Q: The target is a DUF3102 domain-containing protein from Planktothrix sp., with this sequence: AMLDNVAVAELTTASRKATSLANPFAVEGLDKDTFYGSLPPKKAGQLKDLELDTVQSVANDIKLKIKIGRNLIQAKKLLKHGEFVNWLKICFAWSEDTANNQMQLARAFENNPNIAKFKPT

The starting design is a 65-residue minibinder: MDDPLDRFFDLLESTDDPELREQYRQVKARILREPDPERMAAGLFELVDLFKAVVEAQERRRRRQ

Backbone model:
Amino acid sequence: AMLDNVAVAELTTASRKATSLANPFAVEGLDKDTFYGSLPPKKAGQLKDLELDTVQSVANDIKLKIKIGRNLIQAKKLLKHGEFVNWLKICFAWSEDTANNQMQLARAFENNPNIAKFKPT
Amino acid sequence: MDDPLDRFFDLLESTDDPELREQYRQVKARILREPDPERMAAGLFELVDLFKAVVEAQERRRRRQ
């Protein structure tokens, strides 16, 4: 999973270069509606479904990252000074910076007053 | 099921307001374009704003009953 980050980063970088929202040249094939319109309707429909699923994966990615961050926060509470960094290295081969990024995301969610006010039904 | 995180995303996914569903898709697509950690955090804050809008829309519908 962590080694997949390199492959995801490479794909994401290529996507940003190819699909900039600020592209000043709306060339055929670079505009989404034009691109889908140039394809057979069945194929265009299949690709639109894949686009939606790809976008939906962002929601799952954020959710999982927050859950990981929660686990890291709890592990840090259980461990003495310095032990947390060693635990990260031993168990996951993670740097402290990698862990801090995920913990910060989890804290941003957990500490948001608008979420804290929402009562479970 | 009791996890506020699960409820947060369940609520966002459950809206039937076409405008809010499109806004949700657009926020996710924007986050996908810039997946670094700082953009992820900024994206979370946008999702929270949308969450508030979904809650408000549900309350308005209930009052119109």
């Amino acid at each position: 999973a962590m080694l997949d980050n390199v492959a995801v980063a490479e794909l994401t970088t290529a996507s940003r270069k190819a699909t900039s929202l600020a592209n000043p040249f709306a060339v055929e094939g670079l505009d989404k509606d034009t691109f889908y319109g140039s394809l057979p309707p069945k194929k265009a429909g299949q690709l639109k479904d894949l686009e939606l699923d790809t976008v939906q994966s962002v929601a799952n990615d954020i959710k999982l990252k927050i859950k990981i961050g929660r686990n890291l926060i709890q592990a840090k509470k259980l461990l003495k000074h310095g032990e947390f960094v060693n635990w990260l290295k031993i168990c996951f081969a993670w740097s402290e910076d990698t862990a801090n990024n995920q913990m910060q995301l989890a804290r941003a969610f957990e500490n948001n007053p608008n979420i804290a006010k929402f009562k479970p039904t | 099921m009791d996890d506020p995180l699960d409820r947060f995303f369940d609520l966002l996914e459950s809206t039937d307001d076409p405008e809010l569903r499109e806004q949700y898709r657009q926020v996710k697509a924007r986050i996908l374009r810039e997946p670094d950690p700082e953009r992820m955090a900024a994206g979370l804050f946008e999702l929270v704003d949308l969450f508030k809008a979904v809650v408000e829309a549900q309350e308005r519908r209930r009052r119109r009953q």

Where does it sit?

A: Its three helices cover a largely hydrophobic surface including target Val55, Val58, Ile62, Ile66, Leu105, Phe109 and Phe118. At the edge, binder aspartates pair with target Lys63, Lys67 and Arg70. All structures and binding outcomes here are computed, and none has experimental support.

Q: What does K28L do in helix 2?

A: It gives a predicted gain and becomes the current lead. The lysine lies against target Val55 and Val58 and hydrogen bonds to Gln56. Leucine gives up that bond but touches all three plus Ala59, probably suiting this nonpolar patch better.

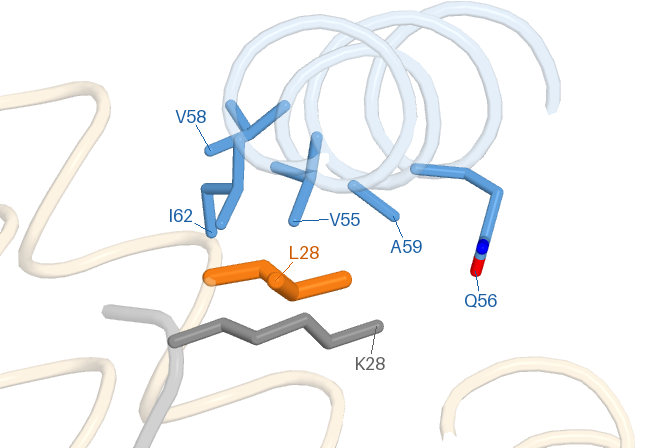
K28L, with the old side chain gray, the new one orange, and target residues including Val55, Val58 and Ala59 blue. Only one of the repeated predictions is pictured each time, with dashes for its possible hydrogen bonds; some don't hold up in repeat predictions, and the text doesn't count them.

Q: And I31M, one turn along?

A: It comes out behind in the prediction, so isoleucine stays. The side chain trades target Val58 for Ile62, while binder Ala29 and Leu32 lose target Val55. A branched residue may brace this region better than flexible methionine.

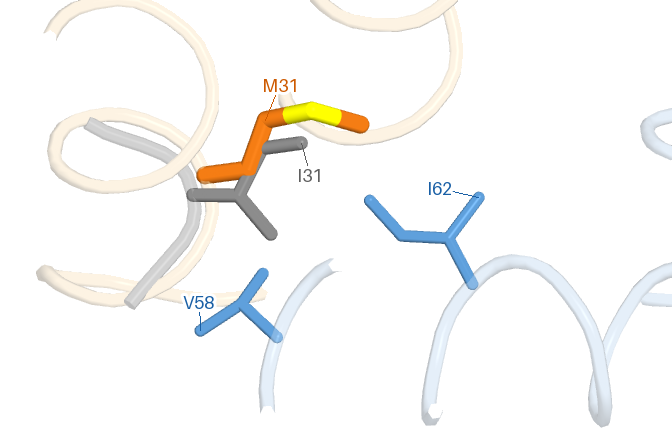
I31M beside target Val58 and Ile62.

Q: How about A41I with K52G in helix 3?

A: The modelled interface improves, and both are kept. Binder Ala41 only grazes target Leu105, whereas isoleucine rests against it and Gln104, plausibly filling spare room. Glycine gives up the lysine's contact with target Asn114. Neither mutation can be credited alone.

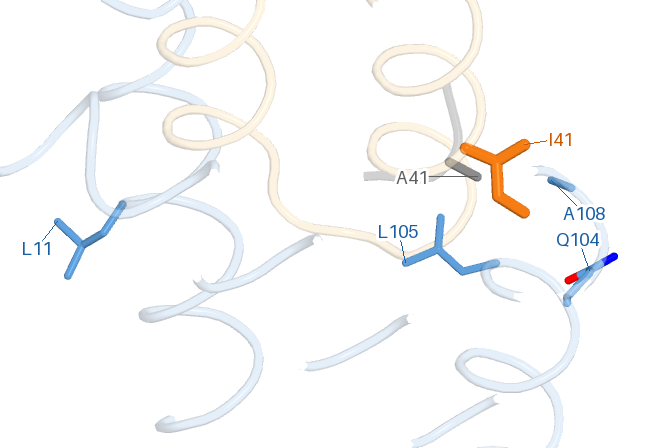
A41I near target Gln104, Leu105 and Ala108.

Q: What comes of E13L with V55A?

A: This design is predicted to bind better and becomes the current lead. In helix 1, leucine replaces a hydrogen bond to target Gln56 with packing. In helix 3, alanine brushes target Phe118, as valine does, and also Lys117. The binder shifts, bringing its Pro4 and Phe8 onto target Phe118, so the benefit may be spread out.

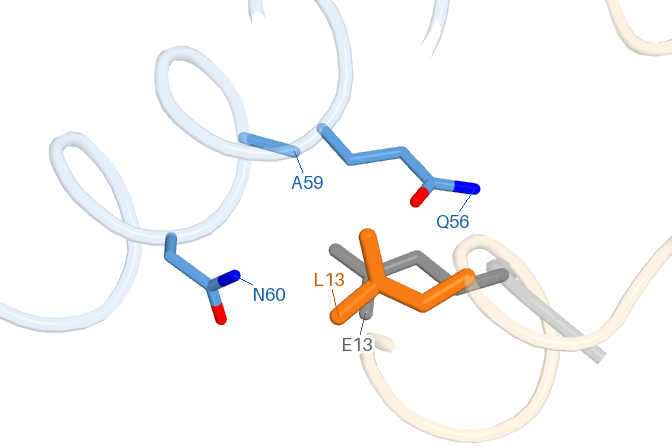
E13L near target Gln56, Ala59 and Asn60, with the old binder laid onto the new pose.

Q: What about R7E in helix 1?

A: That is a predicted loss, and arginine stays. It reaches target Phe118 and Pro120, while glutamate keeps only Phe118, perhaps because it is shorter.

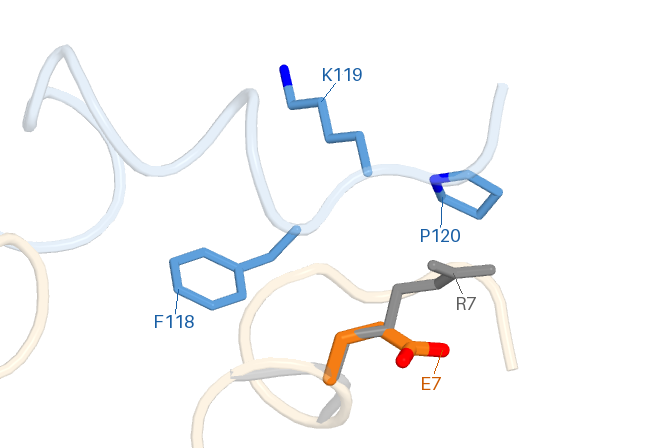
R7E beside target Phe118, Lys119 and Pro120.

Q: And F9D with R30Y?

A: The pair is predicted to be severely damaging and is dropped. In the current lead, binder Phe9 nestles among target Ala59, Ile62, Lys63 and Ile66, and binder Arg30 touches target Leu21. The new design cannot be placed reliably, so its contacts are unknown. Burying a charge at position 9 is a plausible cause, though not an isolated one.

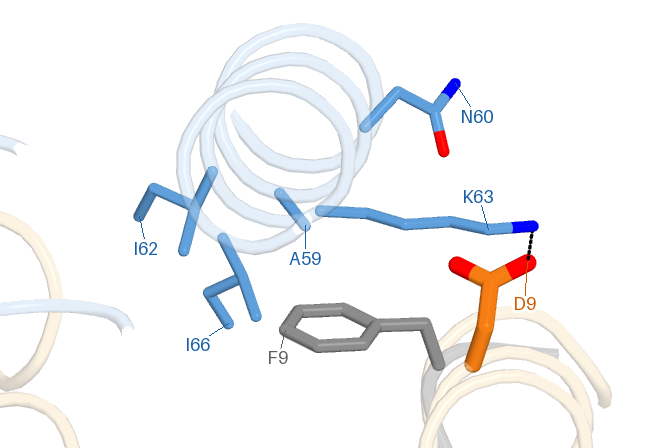
The F9D site, with target Ala59, Ile62, Lys63 and Ile66.

Q: How does F51I in helix 3 fare?

A: It falls far behind in the prediction, so phenylalanine remains. Both side chains touch target Phe118. Elsewhere, binder Arg21 loses target Leu52 and binder Ile31 gains target Ile62. Pairing two aromatic rings may matter, but the contacts do not explain so large an effect.

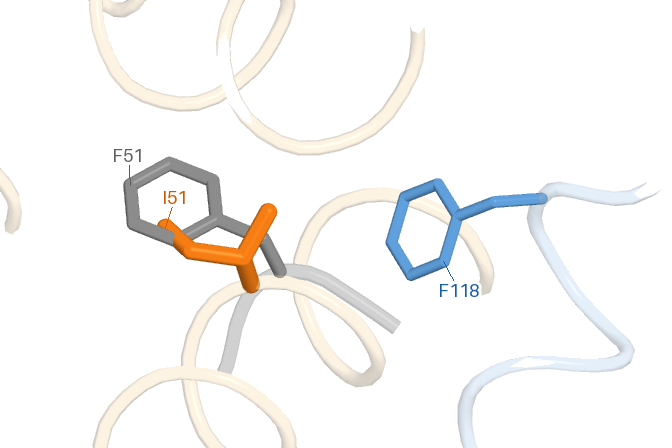
F51I beside target Phe118.

Q: What happens with V48M, in the same helix?

A: It is predicted to be advantageous and joins the current lead. Methionine retains target Phe109 and Asn112 and exchanges Asn114 for Phe118. Its length seems to let it bridge the two aromatic rings.

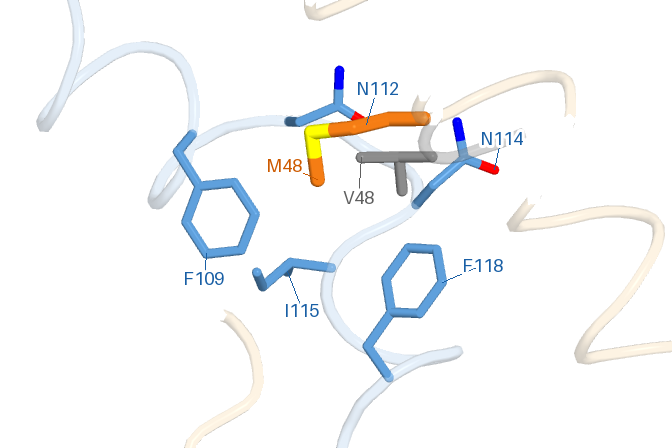
V48M among target Phe109, Asn112, Asn114 and Phe118.

Q: And L28R?

A: The modelled interface deteriorates sharply, and leucine stays. Arginine keeps target Val58 and reaches Ile62, but leaves Val55 and Ala59. Leucine now outperforms both lysine and arginine in the predictions, suggesting that this patch disfavors long, positively charged side chains.

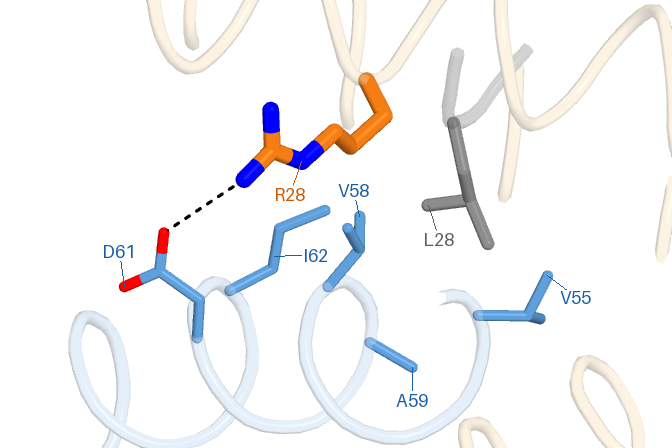
L28R near target Val55, Val58, Ala59 and Ile62.

Q: What do V27M and I41K do together?

A: They are predicted to bind worse and are not kept. Binder Val27 has no consistent partner, and methionine only skims target Ser15, Thr19 and Leu21. At position 41, lysine holds target Ala108 but loses Gln104 and Leu105. That lost packing may be responsible, though either mutation could contribute.

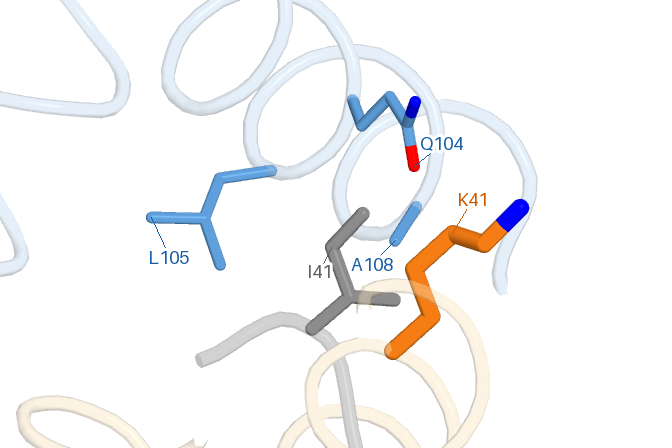
I41K beside target Gln104, Leu105 and Ala108.

Q: How about L13E with P37I?

A: The result is a large predicted loss, leaving the current lead unchanged. Glutamate recovers its hydrogen bond to target Gln56, and position 37 in helix 3 touches target Asn101 either way. However, the binder moves, and its Pro4 loses target Phe109 and Ile115. The restored bond apparently cannot offset the rearrangement.

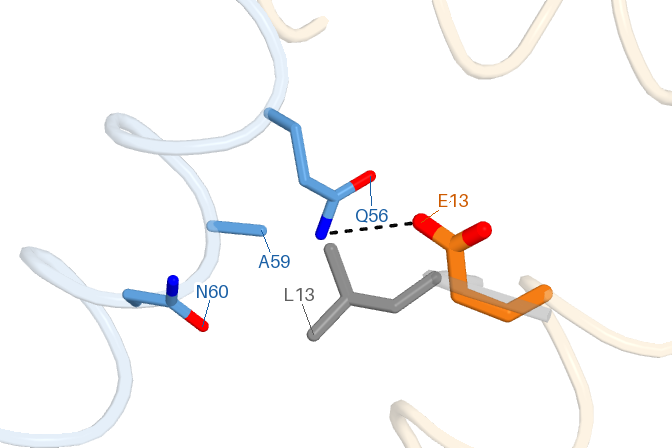
L13E near target Gln56, Ala59 and Asn60.

Q: And M1P, R25I and P37I together?

A: This design comes out ahead in the prediction, and all three carry forward. Binder Arg25 forms a salt bridge with target Glu51 but sits near positively charged Lys32. Isoleucine gives up the bridge, removes that likely repulsion, and adds target Leu52 to its packing against Glu51 and Val55. Position 1 has no lasting contact, and position 37 keeps target Asn101. Credit cannot be divided, but P37I appearing here points toward L13E as the previous design's problem.

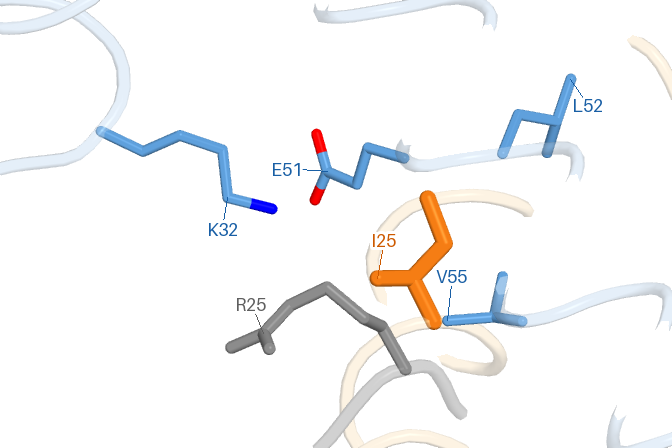
R25I among target Lys32, Glu51, Leu52 and Val55.

Q: What follows from F8T with I41V?

A: Predicted binding is much worse, so both are dropped. Threonine still meets target Phe109 and Phe118, though with less surface to offer than phenylalanine. Valine keeps target Ala108 but no longer reaches Gln104 or Leu105. Shrinking both side chains probably loosens the fit.

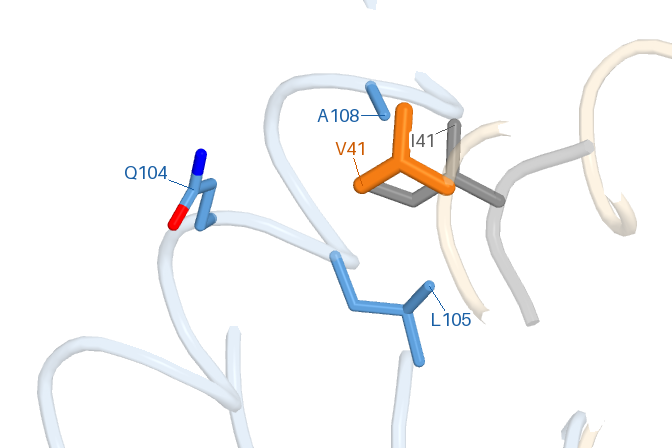
I41V near target Gln104, Leu105 and Ala108.

Q: And I37V?

A: It is predicted to be tolerated, with essentially no change, and the current lead keeps isoleucine. Valine retains target Asn101 and adds Gln104, while binder Met40 loses target Ile62. This position seems permissive.

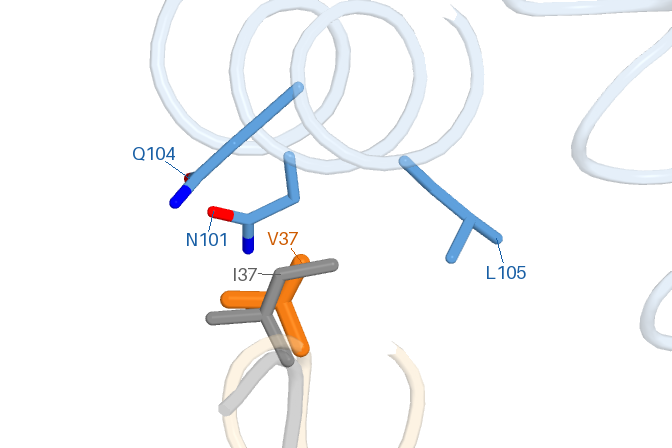
I37V beside target Asn101, Gln104 and Leu105.

Q: How does R7E fare with G52K?

A: The modelled interface deteriorates greatly, and neither is kept. Glutamate loses the arginine's hydrogen bond to the backbone of target Phe118, along with its contact with Lys119. Lysine lies against target Asn114 and Lys117, which glycine scarcely reaches. R7E is already unfavorable on an earlier lead, but the share due to G52K is unknown.

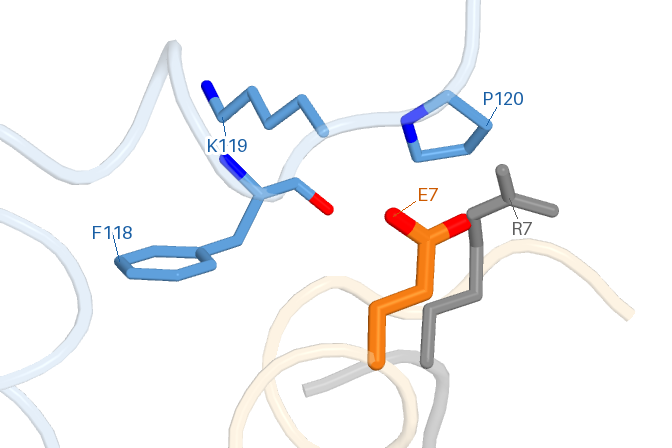
R7E with target Phe118, Lys119 and Pro120.

Q: What about P4L with Q23W?

A: It brings a heavy predicted loss and is discarded. Binder Pro4 fits against target Ile115, Phe118 and Lys119, while binder Gln23 lightly touches target Leu11 and Ser15. No dependable placement emerges after the mutations. Leucine might disturb the start of helix 1, or tryptophan might crowd its surroundings.

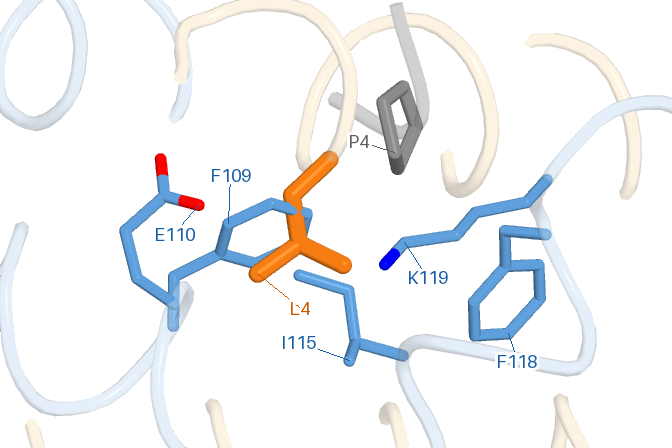
P4L near target Ile115, Phe118 and Lys119, with the variant laid onto the earlier design's pose.

Q: And R7M with F9Q?

A: That design ends up far behind in the prediction and is set aside. Methionine loses the backbone bond to target Phe118 and the contact with Pro120. Glutamine hydrogen bonds to target Asn60 and Lys63 but abandons Ala59, Ile62 and Ile66. The new polar bonds seem a poor exchange for what both positions give up.

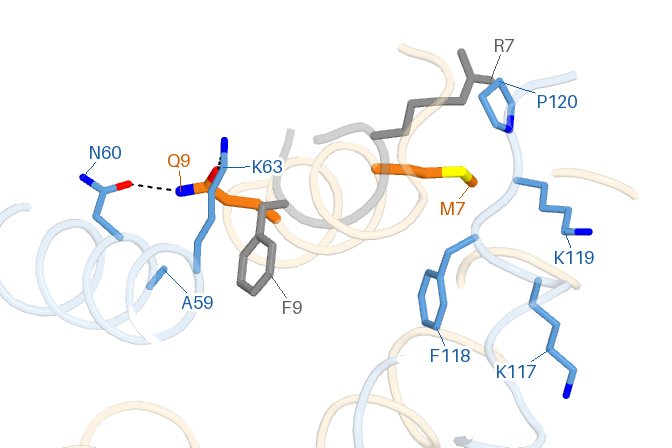
F9Q and R7M, with target Asn60, Lys63, Phe118 and Pro120.

Q: Which design is best overall?

A: The one carrying M1P, E13L, R25I, K28L, P37I, A41I, V48M, K52G and V55A. It is predicted to bind far better than the start, with a confidently modelled interface. Its sequence is: PDDPLDRFFDLLLSTDDPELREQYIQVLARILREPDIERMIAGLFELMDLFGAVAEAQERRRRRQ

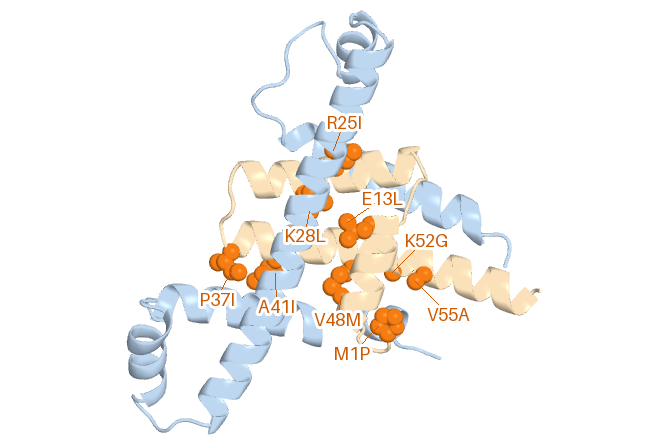
The final complex, with the target pale blue, the binder pale orange, and side chains that differ from the start as orange spheres.

Q: What does this target want from a binder?

A: The predictions favor hydrophobic coverage of the target helix spanning Leu52 to Ile66, supplied by binder Phe9, Leu28 and Ile31, with Leu13 and Ile25 alongside. Around target Phe109 and Phe118, they favor a long nonpolar residue at binder position 48 and an aromatic ring at 51, accompanied by binder Pro4 and Phe8. Isoleucine at binder position 41 appears well sized to reach target Leu105. At the rim, binder Arg7 hydrogen bonds to the target backbone, and binder Asp3 and Asp6 pair with target Arg70 and Lys63.

The evidence is clearest at binder positions 7, 28, 31, 48 and 51, where single mutations change the outcome. The predictions argue against glutamate at 7, positive charge at 28, methionine at 31 and isoleucine at 51. Less directly, they discourage polar residues at 9, glutamate at 13, and smaller or charged residues at 41. Designs that trade nonpolar packing for a hydrogen bond tend to fare worse in these models.